Designing a minibinder against a PqqD family protein

The target, a PqqD family protein from Erythrobacteraceae: MTQAKEMQQIFAPADDVLMSDAGELKVLMSMQQGHFVELNATGRAIWERLDGMATLAAIAADLQDVYDIPPEQCEAEVLEFVGNLREHRLVEPRD

The starting binder, 64 residues long: ESKEEELEEFLELFLSRVPSFGEEEEPDYEQIFEIIKDLFQQAEEKGPEKFKELVKEFKEIFGL

Folding the sequences together gives this model.
């Protein structure tokens, strides 16, 4: 699957995900997996945009503006991040 | 023995960091501990049966 096709995907948080914050830390918990995932500030920014409506391309475009990073790098980072969230069952694809 | 060492061992088994761009931060174990306590409270209210053993283990390790 090419990066361009993958960037058309849409994801939303999985139903059984809990989250909690302290300071700048955000930790997600998949109740299905019984595992915790810590996000840094950039990961939080991506997570907050995974709303079941935006494509990964749209999310990457927003983040390019916020973080002033090259487009191809931002797209690759977003794709890798979401792929890892999917492996932890924290997000699910939407049509 | 120490609570910090036990927390680190627990986190090695049950906590992952998802890579993203930006700087990685040093763990603040006191903040992480408070976050995990809150998550377990939420899970006890809503969670499936499989979390009961994990919550029980956490409480036994940390005297809660």
């Amino acid at each position: 699957m090419t990066q361009a096709k993958e960037m058309q995907q849409i994801f939303a948080p999985a139903d059984d995900v809990l989250m909690s914050d302290a300071g700048e830390l955000k930790v997600l918990m998949s109740m299905q997996q019984g595992h915790f995932v810590e996000l840094n500030a950039t990961g939080r920014a991506i997570w907050e945009r995974l709303d079941g409506m935006a494509t990964l391309a749209a999310i990457a475009a927003d983040l390019q503006d916020v973080y002033d990073i090259p487009p191809e790098q931002c797209e690759a980072e977003v794709l890798e991040f979401v792929g890892n969230l999917r492996e932890h069952r924290l997000v699910e694809p939407r049509d | 023995e120490s609570k910090e060492e036990e927390l680190e061992e627990f986190l090695e088994l049950f906590l992952s960091r998802v890579p993203s761009f930006g700087e990685e931060e040093e763990p603040d174990y006191e903040q992480i501990f408070e976050i995990i306590k809150d998550l377990f409270q939420q899970a006890e209210e809503k969670g499936p049966e499989k979390f009961k053993e994990l919550v029980k283990e956490f409480k036994e390790i940390f005297g809660l």

The site centres on the target's strands, which expose hydrophobic Leu18, Val27, Met29 and Phe36 to the binder's helices. A binder loop pairs its backbone with target Phe36 and Glu38, then passes Asn40 and the helices bearing Thr42 and Phe81. All structures and binding changes here are computed, not measured. Each trial alters the parent, the best design so far, and substitutions always name binder positions.

1. What is your verdict on S20R with L39M: tighter, looser or the same binding? Prediction: Much looser. In the parent, Ser20 hydrogen-bonds to target Asn40, and Leu39 nestles among target Leu18, Val27, Met29 and Phe36. The variant cannot be placed reliably, so its contacts are unknown. Bulky arginine or flexible methionine could each spoil a close fit.

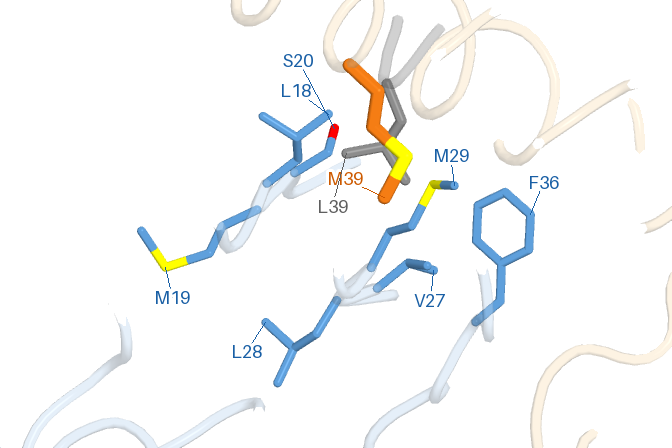
L39M, with the old side chain gray, the new one orange and target residues, including Leu18, Val27 and Phe36, blue. In every panel, a dashed line is a polar contact in that particular model; some don't hold up in repeat predictions, and the text doesn't count them.

2. Can the variant with P19R, Q31E and I35V out-bind the parent? Prediction: No, it falls far short. Binder Pro19 rests on target Asn84, Gln31 grazes target Ala22, and Ile35 covers target Leu25 and Val27. No dependable complex emerges. Losing proline's rigidity may unsettle the loop, but that change is not isolated.

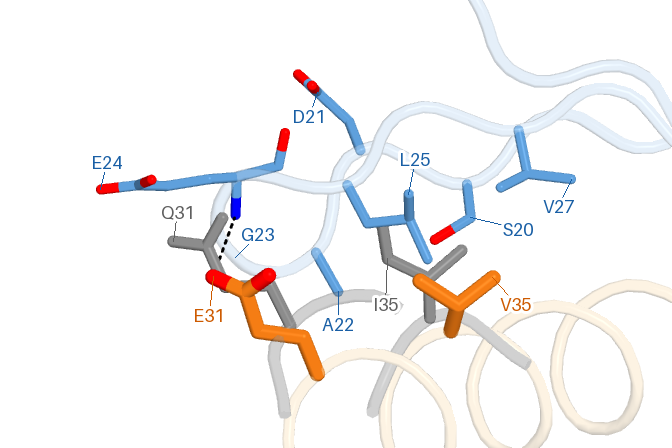
I35V and Q31E beside target Ala22, Leu25 and Val27.

3. If you try L15W, F40M and F51L, what do you anticipate for binding? Prediction: A decline. The parent's Leu15 and Phe40 both touch target Phe36, while its Phe51 meets target Met29 and Met31. The variant's position is uncertain. All the replacements are hydrophobic, so shape may be the trouble, perhaps tryptophan's bulk.

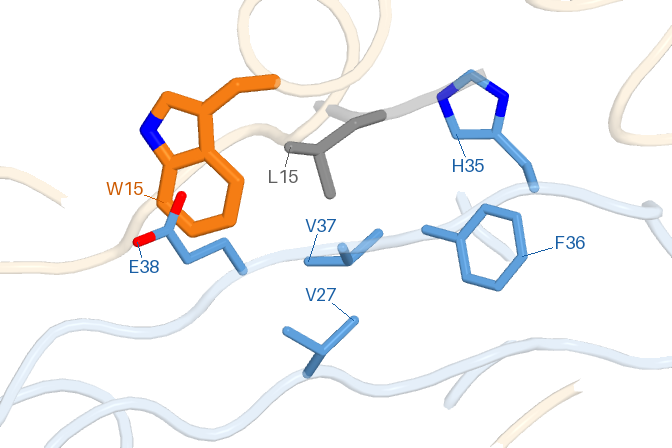
L15W, overlaid on the parent's pose, near target Phe36 and Val37.

4. Which word fits binding with F21V and G22K: stronger or weaker? Prediction: Weaker. Binder Phe21 reaches target Thr42, Tyr67, Ile69 and Glu77, and Gly22 skims target Asn40. With no trustworthy placement, one can only infer that valine lacks the reach or that lysine restricts a bend glycine allows.

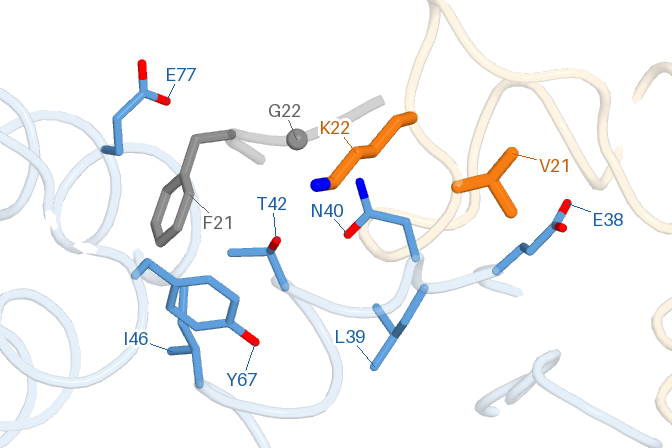
F21V and G22K, overlaid on the parent's pose, near target Asn40, Thr42 and Tyr67.

5. Would V18A hurt the binder's grip? Prediction: Yes, it would weaken binding. Binder Val18 sits against target Val37, Phe81, Asn84 and Leu85, and the variant has no clear binding mode. Alanine's methyl group probably leaves this largely hydrophobic patch underfilled.

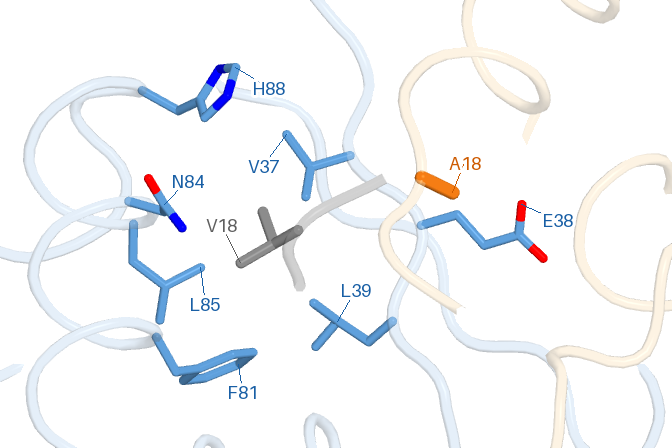
V18A, overlaid on the parent's pose, near target Val37, Phe81 and Leu85.

6. Do F14L, L15N, L39S and Q42N make binding tighter, looser or the same? Prediction: Much looser. Binder Phe14, Leu15 and Leu39 surround target Phe36, and Gln42 hydrogen-bonds to the backbone of target Met19. The new contacts are unresolved, but polar asparagine and serine at 15 and 39 plausibly strip the strands of hydrophobic cover.

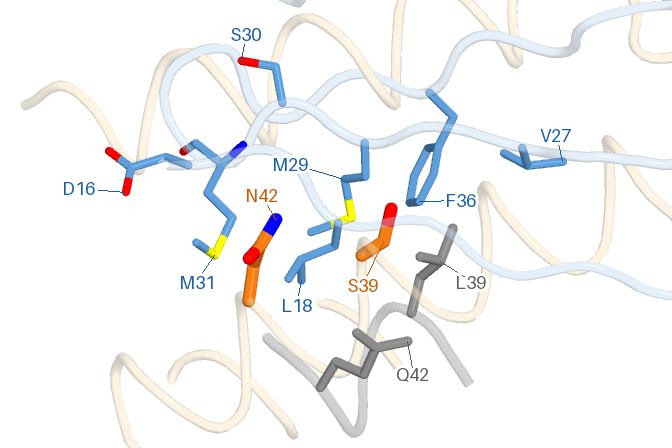
L39S and Q42N, overlaid on the parent's pose, near target Leu18, Met29 and Phe36.

7. Can a binder carrying E23Q, L39P and Q42N out-bind the parent? Prediction: No, it falls far short. Binder Glu23 only brushes target Asn40, whereas Leu39 and Gln42 hold the second helix against target Leu18 and Met19. The variant finds no convincing fit. Proline is a likely culprit, since it lacks the backbone NH that a helix uses for hydrogen bonding.

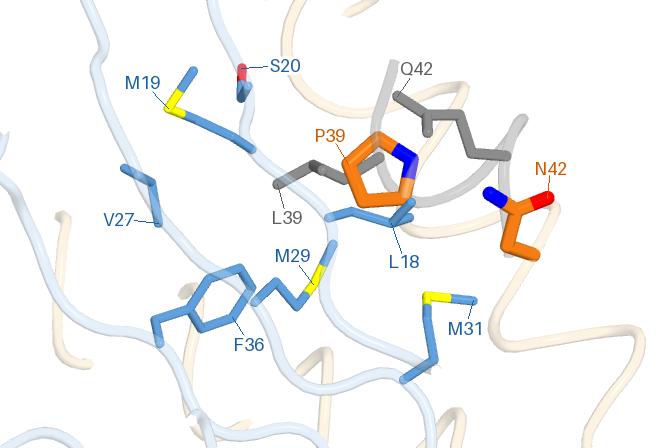
L39P and Q42N facing target Leu18, Met19 and Val27.

8. What do you expect for binding from V18P with F40L? Prediction: An improvement. Binder Pro18 keeps valine's contacts with target Val37, Phe81 and Asn84, though not Leu85, and Leu40 still touches target Phe36. Binder Phe21 also gains target Leu63 and Cys74. Proline may stiffen the loop while filling more space than alanine, although either substitution could be responsible. Both pass into the new parent.

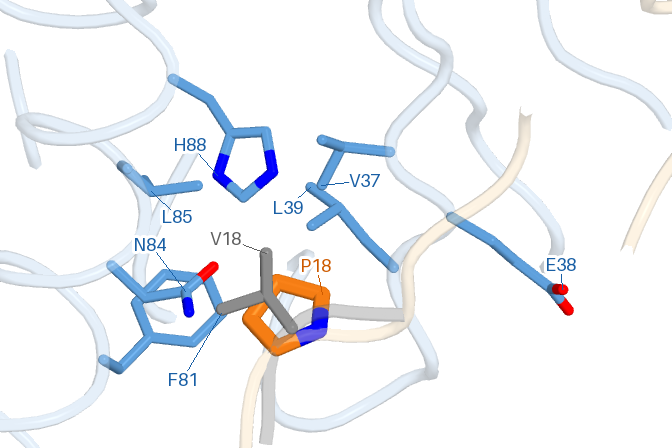
V18P beside target Val37, Phe81 and Asn84.

9. Is binding stronger or weaker with I35Y, L39H, Q42V and F51H? Prediction: Much weaker. The parent's residues here cover the target from Leu18 and Val27 across to Met31, and the variant has no reliable orientation. Histidines may be too polar and tyrosine too large, while valine cannot make glutamine's hydrogen bond to target Met19.

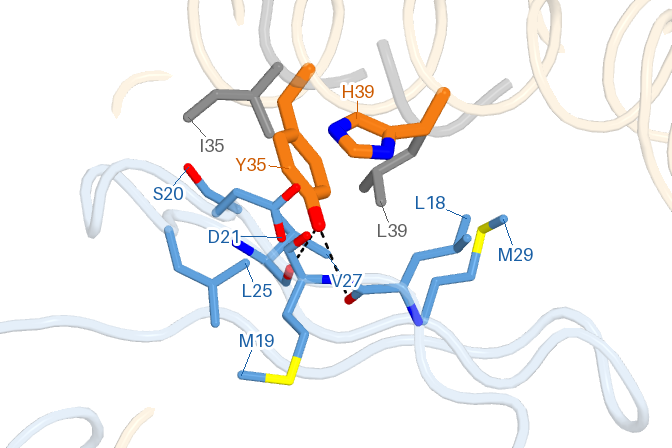
L39H and I35Y facing target Leu18, Leu25 and Val27.

10. Would P19S loosen the binder's hold? Prediction: Yes, it would weaken binding. Binder Pro19 now lies against target Glu80, and the serine variant cannot be positioned with confidence. The ring probably contributes both packing and backbone restraint, which would also fit trial 2.

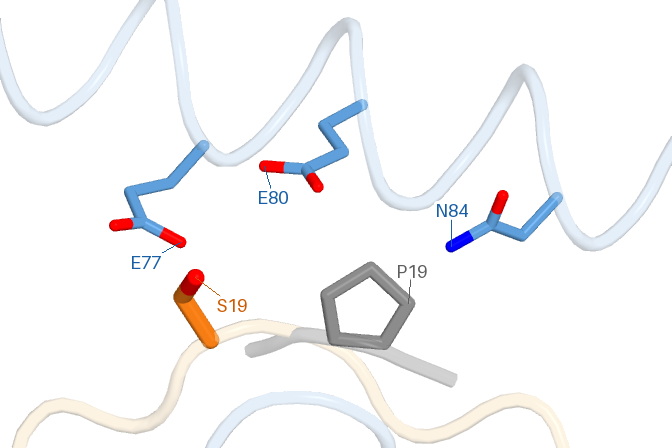
P19S near target Glu77, Glu80 and Asn84.

11. How do you judge binding with L15E, I36L, F51V and L54E: tighter, looser or the same? Prediction: Looser. Binder Leu15, Ile36 and Leu54 all touch target Phe36, and Phe51 meets target Met29 and Met31. The new arrangement is uncertain, but burying charged glutamates beside the aromatic ring is likely to be costly.

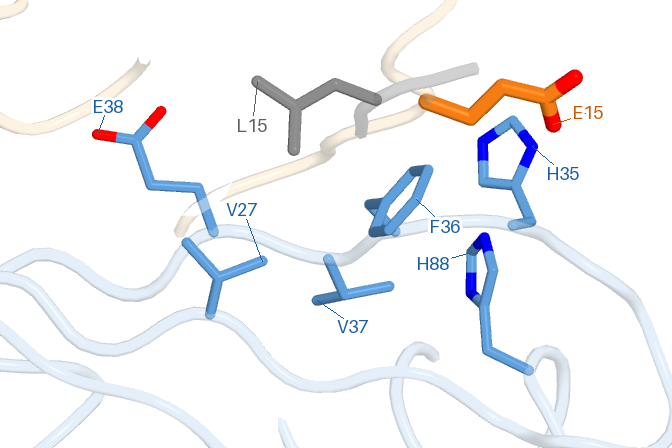
L15E, overlaid on the parent's pose, near target Phe36, Val37 and Glu38.

12. Can S16N, P18F, E24N and D38S together beat the parent's binding? Prediction: No, they fall far short. Binder Ser16 and Asp38 hydrogen-bond to target His35 and Ser20 respectively, Pro18 fits against target Phe81, and Glu24 hardly reaches target Asn40. No credible complex results. Phenylalanine may overfill proline's space, and the hydrogen bonds may suffer too.

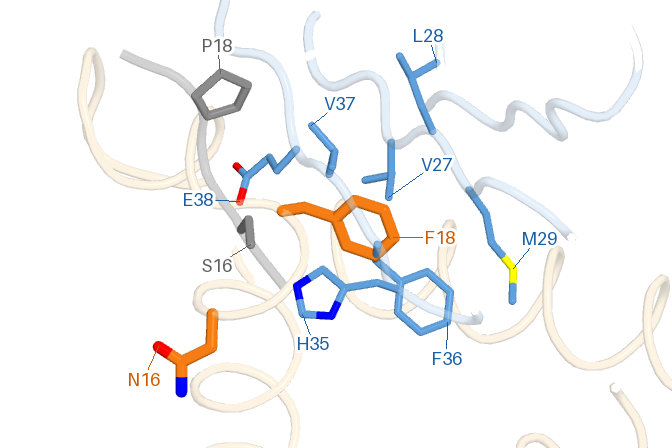
P18F and S16N, overlaid on the parent's pose, near target His35, Phe36 and Val37.

13. If you try E25S with Q42R, what happens to binding? Prediction: A decline. Binder position 25 has no lasting contact before or after. Arg42 keeps the hydrogen bond to the backbone of target Met19 but loses glutamine's packing with target Leu18, and binder Phe10 leaves target Phe36. These small shifts do not clearly explain the result.

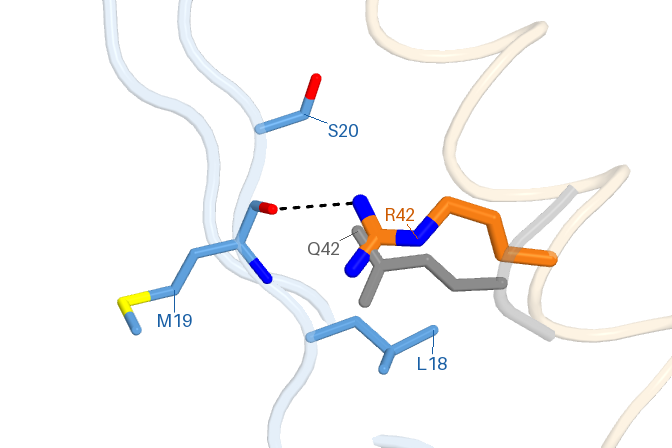
Q42R beside target Leu18, Met19 and Ser20.

14. Which describes binding with F21E: stronger or weaker? Prediction: Much weaker. The parent's Phe21 lies among target Thr42, Leu63, Tyr67, Ile69, Cys74 and Glu77. Although the variant has no dependable placement, this lone substitution pins the loss on position 21. Glutamate probably forfeits hydrophobic packing and is repelled by target Glu77.

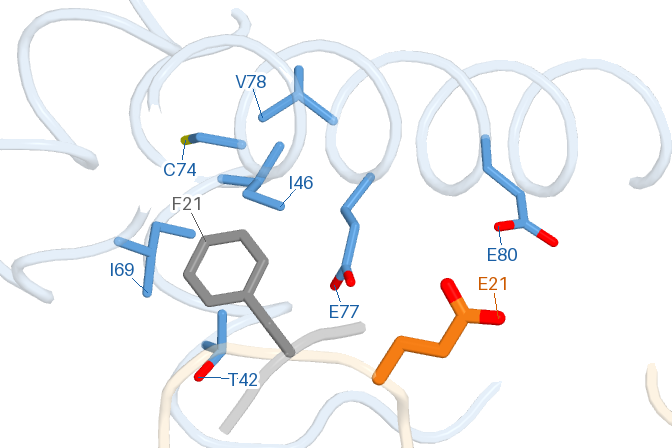
F21E, overlaid on the parent's pose, near target Ile69, Cys74 and Glu77.

15. Would L15F, R17Q, F21L and F51E hurt the binder's grip? Prediction: Yes, they would weaken it greatly. Binder Arg17 gives up the charge behind its salt bridge to target Glu38, and position 51 becomes acidic beside target Met29 and Met31. Binder positions 15 and 21, against target Val37 and Ile69 respectively, change shape. Without a reliable complex, any of these could contribute.

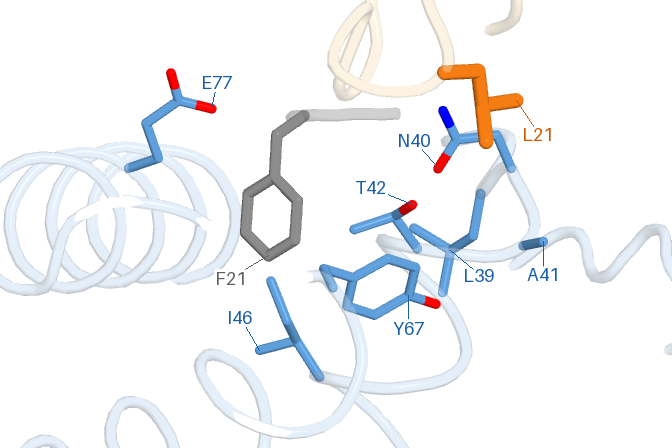
F21L, overlaid on the parent's pose, near target Thr42, Tyr67 and Glu77.

16. What is your verdict on E24W, I32Y and Q42R: tighter, looser or the same binding? Prediction: Tighter. Binder positions 24 and 32 scarcely meet the target in the parent. Now Trp24 lies across target Glu38, Leu39 and Asn40, while Tyr32 touches target Leu25 and hydrogen-bonds to target Glu38. The binder backbone at 21 and 23 gains hydrogen bonds to target Asn40. Arg42 merely keeps glutamine's contacts, suggesting, without proving, that the aromatics supply the gain. All three substitutions carry forward.

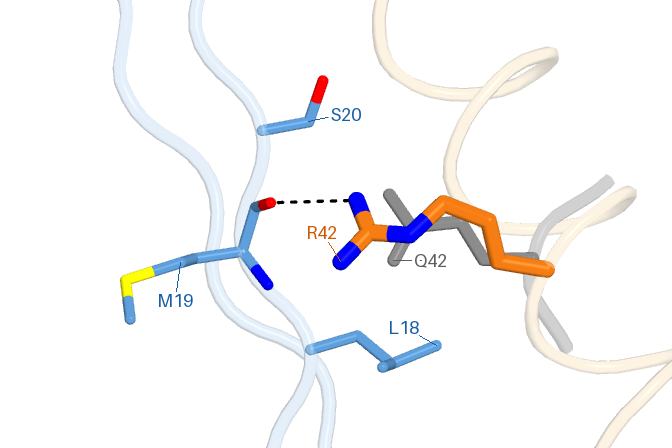
Q42R with target Leu18, Met19 and Ser20.

17. Can the A43G variant out-bind the parent? Prediction: Yes, it can. Binder residue 43 only skirts target Leu18 and a nearby methionine in either form. Binder Leu54 gains contact with target Gly34, while Arg42 loses its packing with target Leu18. Removing the methyl may let the helices settle differently, but the contacts offer no clear explanation. Gly43 joins the parent.

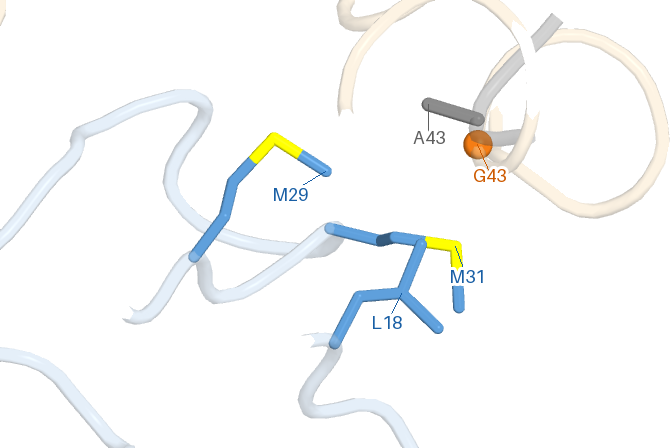
A43G near target Leu18, Met29 and Met31.

18. What outcome for binding do you anticipate from S16K? Prediction: A decline. The binder's backbone pairing with target Phe36 and Glu38 survives, but serine's hydrogen bond, now to target His88, gives way to simple packing by lysine. That exchange plausibly accounts for the loss in this parent.

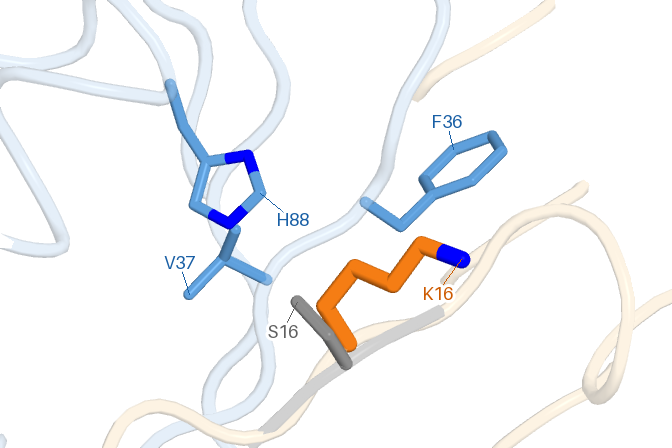
S16K beside target Phe36, Val37 and His88.

19. Is binding stronger or weaker with F14I, S16K, I35V and F51I? Prediction: Stronger. Binder Ile14 still touches target Phe36 but loses its backbone hydrogen bond there, Lys16 again rests on target His88, and Val35 keeps isoleucine's partners. Ile51 trades target Met29 and Met31 for Phe36. Elsewhere, binder Leu15 reaches target Val27, and binder Glu25 forms a salt bridge with target Arg44. Since S16K alone is unfavorable, the smaller hydrophobic residues probably allow repacking that offsets or removes its cost. All four substitutions are kept.

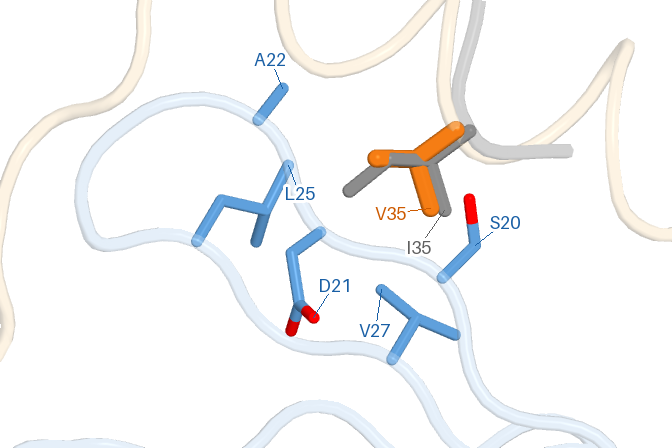
I35V facing target Ser20, Ala22, Leu25 and Val27.

The best design overall comes from trial 19 and is predicted to bind far better than the start. It carries F14I, S16K, V18P, E24W, I32Y, I35V, F40L, Q42R, A43G and F51I, and its interface is modelled with confidence.

Its sequence: ESKEEELEEFLELILKRPPSFGEWEEPDYEQYFEVIKDLLQRGEEKGPEKIKELVKEFKEIFGL

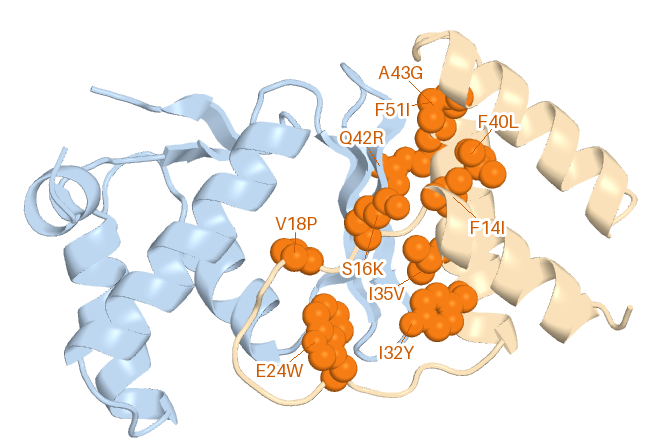
The final complex, with the target pale blue, the binder pale orange and side chains that differ from the start as orange spheres.

Against this target, the predictions favor hydrophobic cover for the strands around Phe36, supplied by binder positions 14, 15, 35, 36, 39, 40, 51 and 54. Aliphatic side chains suffice at 14, 40 and 51. Leucine is the safest choice at 15 and 39, since every variant replacing either fares worse, though always alongside other substitutions.

In the binder loop, they favor backbone pairing at 16, a compact residue larger than alanine at 18, proline at 19 and phenylalanine at 21. The best design also keeps Arg17 against target Glu38, and hydrogen bonds from binder Ser20, Asp38 and Arg42 to target Asn40, Ser20 and Met19 respectively. Aromatics at binder positions 24 and 32, tested only together, extend the modelled interface around target Glu38.

The predictions argue against polar or charged residues in the hydrophobic cover, proline at 39, an acid at 21, and replacing the loop's prolines with flexible or bulky side chains.